Mutating a nanobody against a TRASH domain-containing protein

The target is a TRASH domain-containing protein from the Parcubacteria group: MNYSIKKQVNYSFTGAVSKTKAVLAEEGFGILTEIDVKATLKNKLDVEWDNYVILGVCNPSLAYQALQEEKEIGLFLPCNVIVYEDKGKVFVSAIIPTVAMKMIENKSLNKVASQAEEKLKKVMDKISSKNQDEKTRKVFDLVCGMELNMSDVTHAFEHEGKEYYFCSSTCKGHFVSDPDMYIGEN

The starting nanobody, numbered sequentially along its chain: QVQLVESGGGSVQAGGSLRLSCVASGDISSIFLMGWFRQAPGKEREGVAALNVIRGYTYYADSVKGRFTVSLDNAKNTVYLQMNSLKPEDTALYYCAARKRLSSDGDPGYPNFYWGQGTQVTVSA

Structure prediction before any mutation:
């Protein structure tokens, strides 16, 4: 039985996590939980593992509808979306709500599950990597958080071998004066 | 983990005002930027306003400069978006977002944001 929608993506692991979160938000899902499985296994078992994150995602309206029809549905909420690395490839996978809900045997959930599934399918379609022209590629100004079209960018700065882009000379100036505020490990 | 909860959305006539709120909770000590994004039907999500919570700098999209103001209440871990002189074009789902620093191996094109659920703003002509 196929219980997931799975896509291989053309992003780094951290890029895939970021893209997945952005597209989930576009489709009305909030991230309620995030589990860094690699860090958890290292911390709890001293085991080195592949990059793997579990995102618990929720559309509040659909979750409320489901809870009204089946109070114990909370055992299956939030819906999980995972991002993981396997043999150098990066994958994003989402649970299929209509398959998961079959365990509950409550037909009143069929509509809500189908609606959640439709939205998750849209998320998975949007996450798929595209080979885009450089001029249509989008980047973020790390200072203000705003998205930029590469065709419109007039402010750039190279720092430690990476190129950074800005919406204005003000944002560039803030970055140049203290790059570590915006990048680096926490 | 960071949780963001938006409120204050609603319907208003053109020229009216609304104030959005976003309460941050959880592991927020390393958040340096909080702000607002919006997504209109059939359009891509766009940044609206942002505030550097450490330095106090504010940033605005050109389309909202002079009409919208972002502010912070540190005591309540709450970021506000005051929206004045609203236009039908401002109709969208508004998301609160927060970010920590980009990791050293991160993709500058897709920084790691935490997102709220969104609050609907509808502006009638």

Nothing here was made or tested in a lab, so every structure and binding effect is a prediction.

1. What do Y110->F and P111->R do together? In the binder's CDR3, Y110 lies against target Y11 and K19, hydrogen bonding to K19 and, through its backbone, to S18. P111 also bonds to S18 and touches F140 and L142. Result: the modelled interaction is about the same, and the starting design remains the working design. The binder shifts, and neither new residue keeps a steady hold on the target, which suggests these contacts are dispensable here.

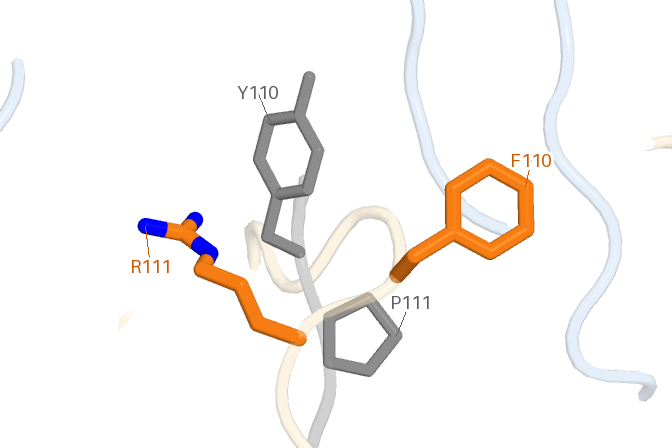
Y110->F and P111->R, with old side chains gray and new ones orange; target residues, blue in close-ups, are too distant to be drawn here. In every panel, a dashed line is a polar contact in that particular model; a bond that most other predictions lack is treated as absent in the text.

2. How does the binder take Y57->R with Y110->E? Both mutations trade a ring for a charge: Y57 in CDR2 rests on target H174, and Y110 on Y11 and K19. Result: a predicted loss, and the pair is dropped. The variant cannot be placed reliably on the target, so its contacts offer no explanation.

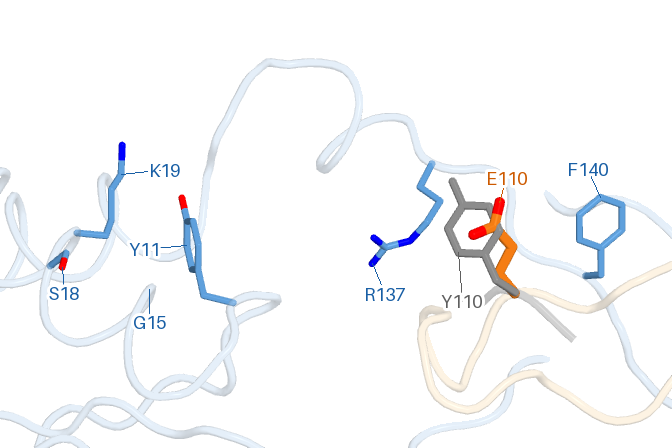
Y110->E, with target Y11, S18, K19 and F140.

3. What happens with S104->K? This CDR3 serine meets the target only through a backbone hydrogen bond to K162. Result: the modelled interaction gets stronger, and K104 enters the working design. The lysine keeps that bond and leans on target I183, probably using the hydrocarbon stretch that serine lacks. The pose also shifts, bringing binder F32 against M181 and binder K100 against N186, so the benefit may be spread around.

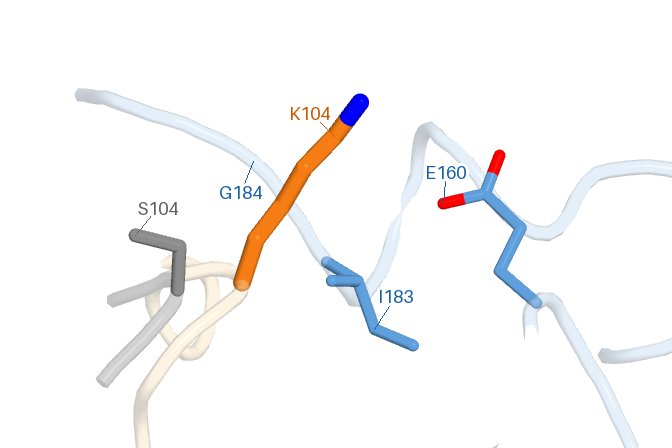
S104->K, with target E160, I183 and G184.

4. What about Y57->P with K104->Y? Binder Y57 touches target H174, while K104 contacts K162 and I183. Result: a large predicted loss, so both are discarded. No trustworthy pose emerges. Proline could distort CDR2, or tyrosine could fit poorly at 104, but this step cannot separate the two.

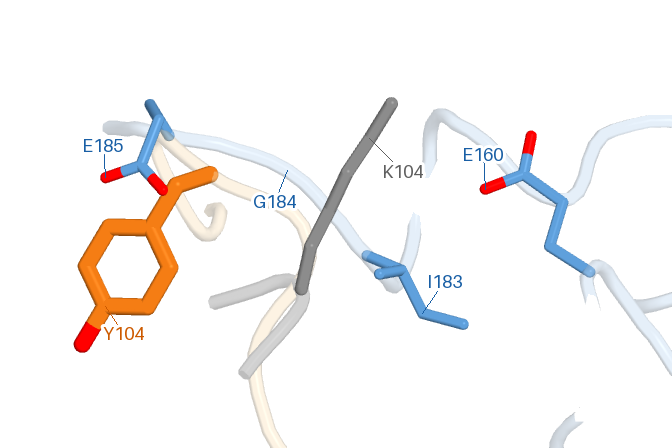
K104->Y, with target E160, I183, G184 and E185.

5. What is the effect of Y59->F? In CDR2, Y59 sits against target V143, C144, C171 and H174, and hydrogen bonds to H174. Result: predicted binding hardly moves, and Y59 stays. Phenylalanine loses the hydrogen bond but touches the same residues, suggesting that the ring matters more than the hydroxyl on this largely nonpolar patch.

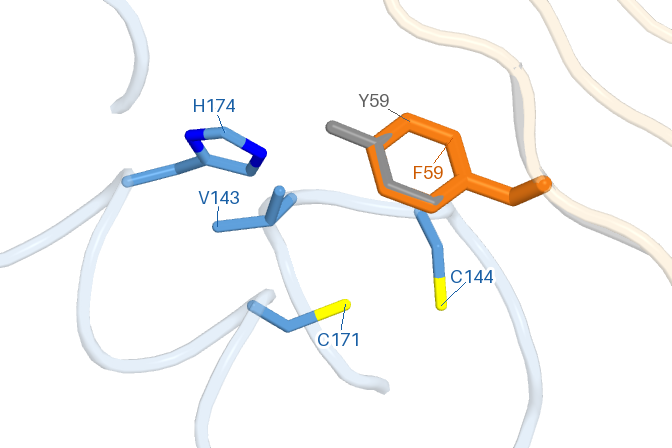
Y59->F, with target V143, C144, C171 and H174.

6. How does R101->T fare? This CDR3 arginine runs along the target's tail from M181 to G184, with hydrogen bonds to E185's backbone and to N186. Result: the modelled interaction gets weaker, and arginine is kept. Threonine bonds to the backbone of M181 and still touches Y182 to G184, but the links to E185 and N186 vanish. Binder F32 also leaves M181, and K100 leaves N186. A long, positive side chain probably suits this acidic tail better.

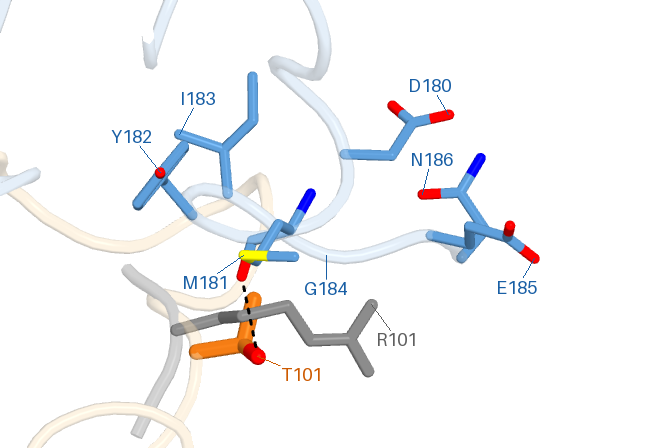
R101->T, with target D180 through N186.

7. What does A50->P do? The binder's A50, at the start of CDR2, only grazes target C144. Result: a large predicted loss, and the mutation is rejected. Proline grazes C144 just as lightly, so the contacts do not explain it. One possibility is that proline, rigid and lacking a backbone NH, disturbs the strand supporting CDR2.

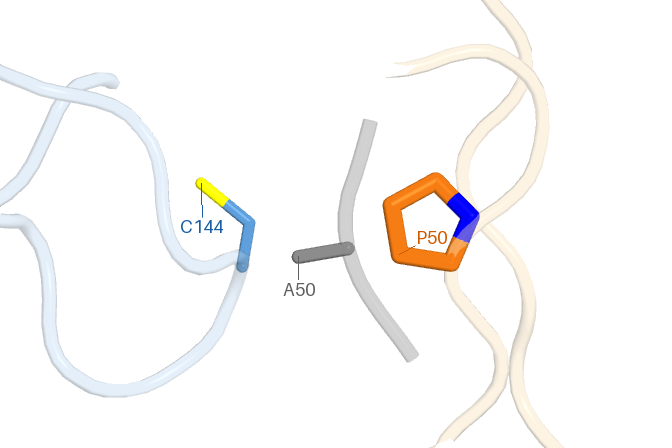
A50->P, beside target C144.

8. What comes of F32->L with G109->K? F32 in CDR1 rests against target M181 and Y182, and G109 in CDR3 skims K138 and F140. Result: no real change in the modelled interaction, and neither is adopted. In a shifted pose, leucine keeps both of phenylalanine's partners, though binder I54 loses M181. The lysine reaches target V139 and R137, where repulsion between like charges may offset the added contact.

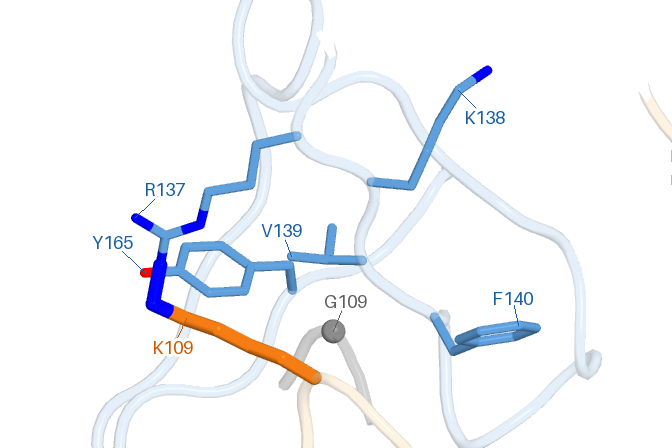
G109->K, with target R137, K138, V139 and F140.

9. How do L33->Q and R101->K work as a pair? L33 in CDR1 touches target C144, and R101 follows the tail from M181 to N186. Result: a large predicted gain, and both join K104 in the working design. Glutamine hydrogen bonds to the backbone of target V143. Lysine keeps the contacts from M181 to G184 and with N186, but bonds to the backbone of D180 instead of E185. Elsewhere, binder P108 gains a backbone hydrogen bond with F140, and Y110 settles against K19. Both new side chains seem suited to exposed backbone, but neither can be credited alone.

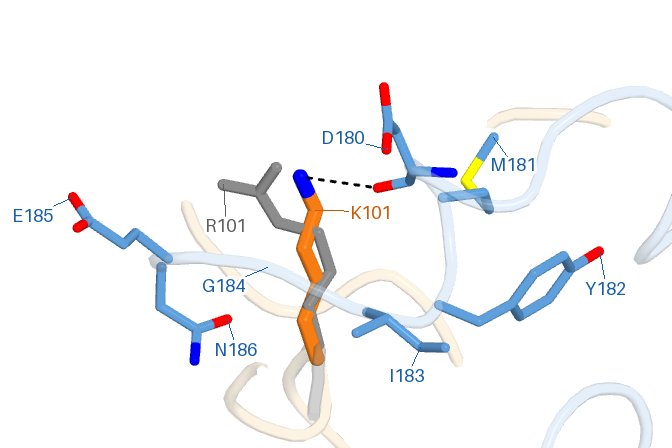
R101->K, with target D180 through N186.

10. What follows from P111->A with N112->Y? In CDR3, P111 lies on target F140, and N112 is just within reach of N186. Result: the modelled interaction gets much weaker, and the pair is set aside. Alanine still meets F140, and tyrosine finds K21, A22 and A25 on a target helix. However, binder F32 loses M181 and P108 loses its bond to F140. The loop may be rearranging at a cost the new contacts cannot repay.

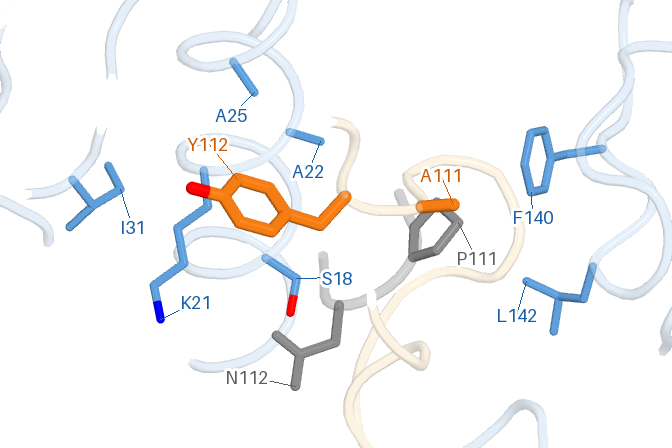
P111->A and N112->Y, with target K21, A22, A25 and F140.

11. What about the pair P108->V and P111->M? Binder P108 touches target Y164 and bonds backbone to backbone with F140, which P111 also touches. Result: a predicted loss, so both prolines stay. Valine keeps Y164 but not the bond, methionine covers F140 and L142, and binder Y110 leaves K19. Removing both prolines may loosen CDR3, though either mutation could be responsible.

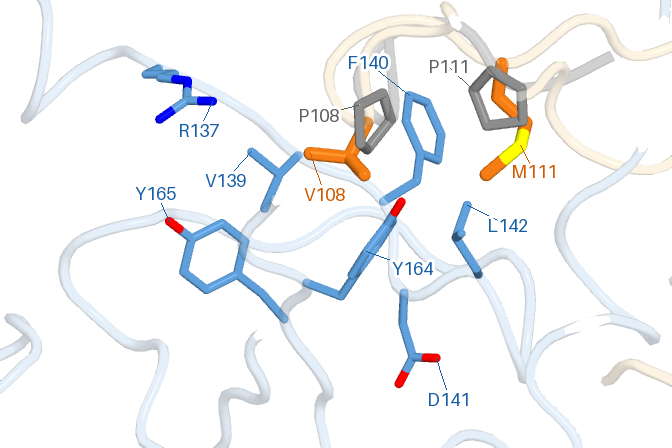
P108->V and P111->M, with target F140, L142 and Y164.

12. How does F32->Y change things? The mutation adds a hydroxyl to the CDR1 ring that contacts target M181 and Y182. Result: predicted binding gets much weaker, and F32 is retained. Tyrosine hydrogen bonds to the backbone of target L142 and keeps Y182, but gives up M181, while binder F113 loses G145. Since leucine was tolerated as part of step 8, this site probably prefers a purely nonpolar side chain.

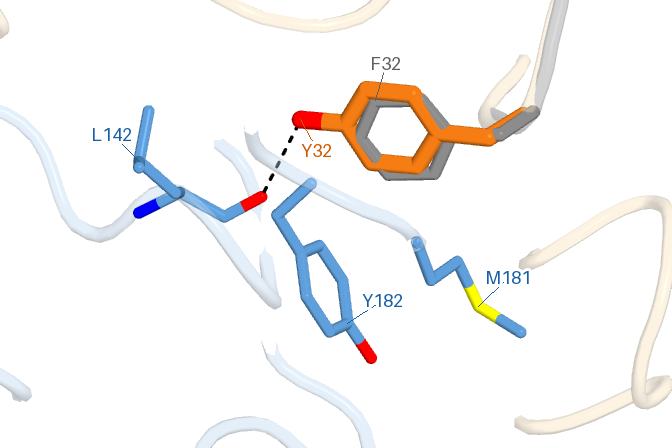
F32->Y, with target L142, M181 and Y182.

13. What is the effect of L102->Y? This CDR3 leucine nestles against target L142, while its backbone hydrogen bonds with those of Y182 and G184. Result: a large predicted loss, and leucine stays. Tyrosine makes only glancing contact from Y182 to E185, losing both the L142 contact and the backbone pairing. The ring is probably too bulky to let the loop lie close to the tail.

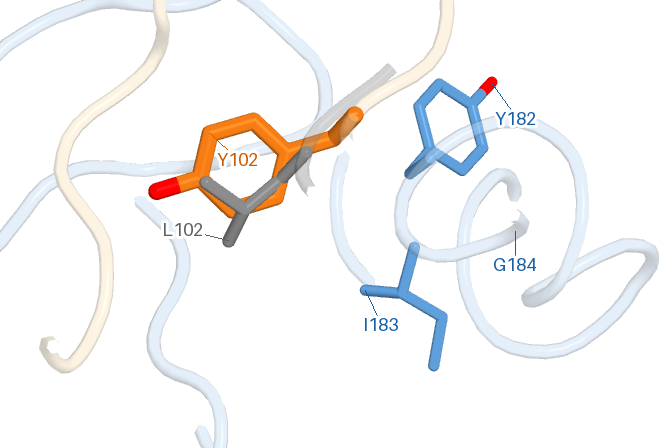
L102->Y, with target Y182, I183 and G184.

14. What does G109->S do? The binder's G109 lightly brushes target K138, V139 and F140. Result: the modelled interaction is essentially unchanged, and glycine remains. Serine hydrogen bonds to the backbone of K138, while binder P108 loses its bond with F140, possibly an even trade.

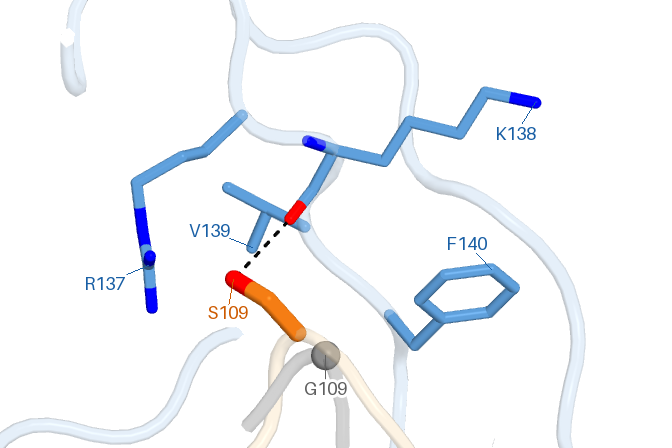
G109->S, with target R137 through F140.

15. What happens with Q33->D? This CDR1 glutamine hydrogen bonds to the backbone of target V143. Result: neither a predicted gain nor a loss, and Q33 stays. The shorter aspartate hardly reaches V143. Binder R99 picks up a bond to that backbone while losing its packing against L142. Glutamine's bond therefore looks replaceable, and may not be what drove step 9.

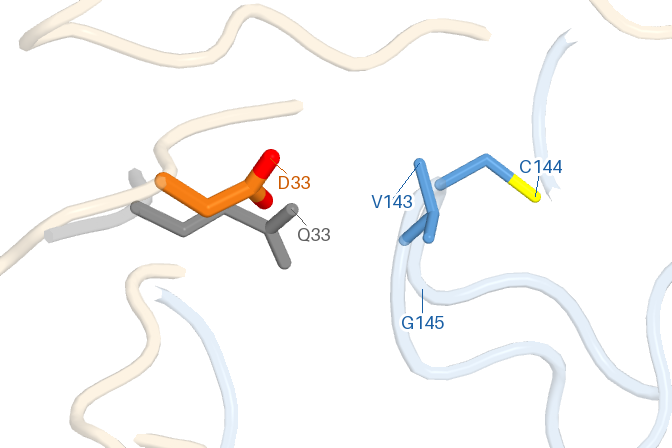
Q33->D, with target V143, C144 and G145.

16. How does G109->I fare? It puts a branched, nonpolar side chain where binder G109 skims target K138 to F140. Result: the modelled interaction gets weaker, so glycine is kept. Isoleucine only grazes R137 and K138. Binder P108 loses its bond with F140, as with serine, but position 109 makes no bond in return. Serine and, in a pair, lysine were tolerated, so branching next to the backbone or lack of polarity may be the trouble.

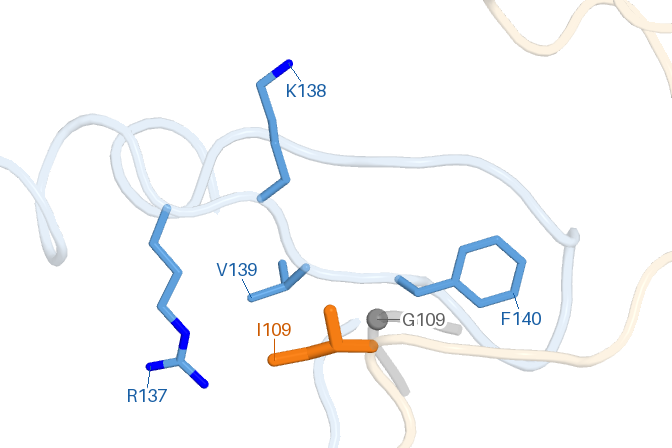
G109->I, with target R137 through F140.

The best design overall is the one from step 9, carrying L33->Q, R101->K and S104->K. It has a confidently modelled interface and a large predicted gain over the start.

Final sequence: QVQLVESGGGSVQAGGSLRLSCVASGDISSIFQMGWFRQAPGKEREGVAALNVIRGYTYYADSVKGRFTVSLDNAKNTVYLQMNSLKPEDTALYYCAARKKLSKDGDPGYPNFYWGQGTQVTVSA

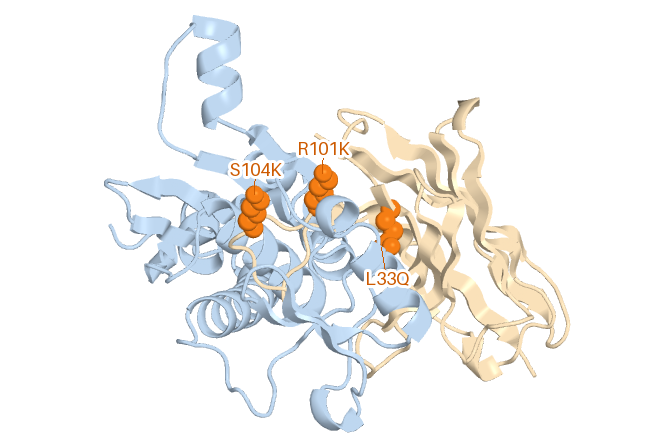
The final complex, with the target pale blue, the binder pale orange and the mutated side chains as orange spheres.

So what does this target want? The predictions favor a CDR3 that lies closely along the target's tail, from D180 to N186. That means long, positive side chains at binder positions 101 and 104, with lysine at both in the best design. It also means leucine at 102, touching target L142 while its backbone pairs with Y182 and G184.

Nearby, the models favor a nonpolar residue at binder 32 against target M181 and Y182, and an aromatic ring at 59 on the patch around C144 and H174. At 33, polar glutamine and aspartate do about equally well. Binder Y57, P108 and P111 are reasonable to keep, though they were only changed in paired mutations. The final model also has salt bridges from binder E44, R55 and D107 to target K138, D178 and R137 respectively, none probed by mutation.

The predictions argue against proline at binder 50, tyrosine at 32 or 102, threonine at 101 and isoleucine at 109. They also caution against judging a mutation by its new hydrogen bond, since Y32 and T101 each make one and still weaken the modelled interaction.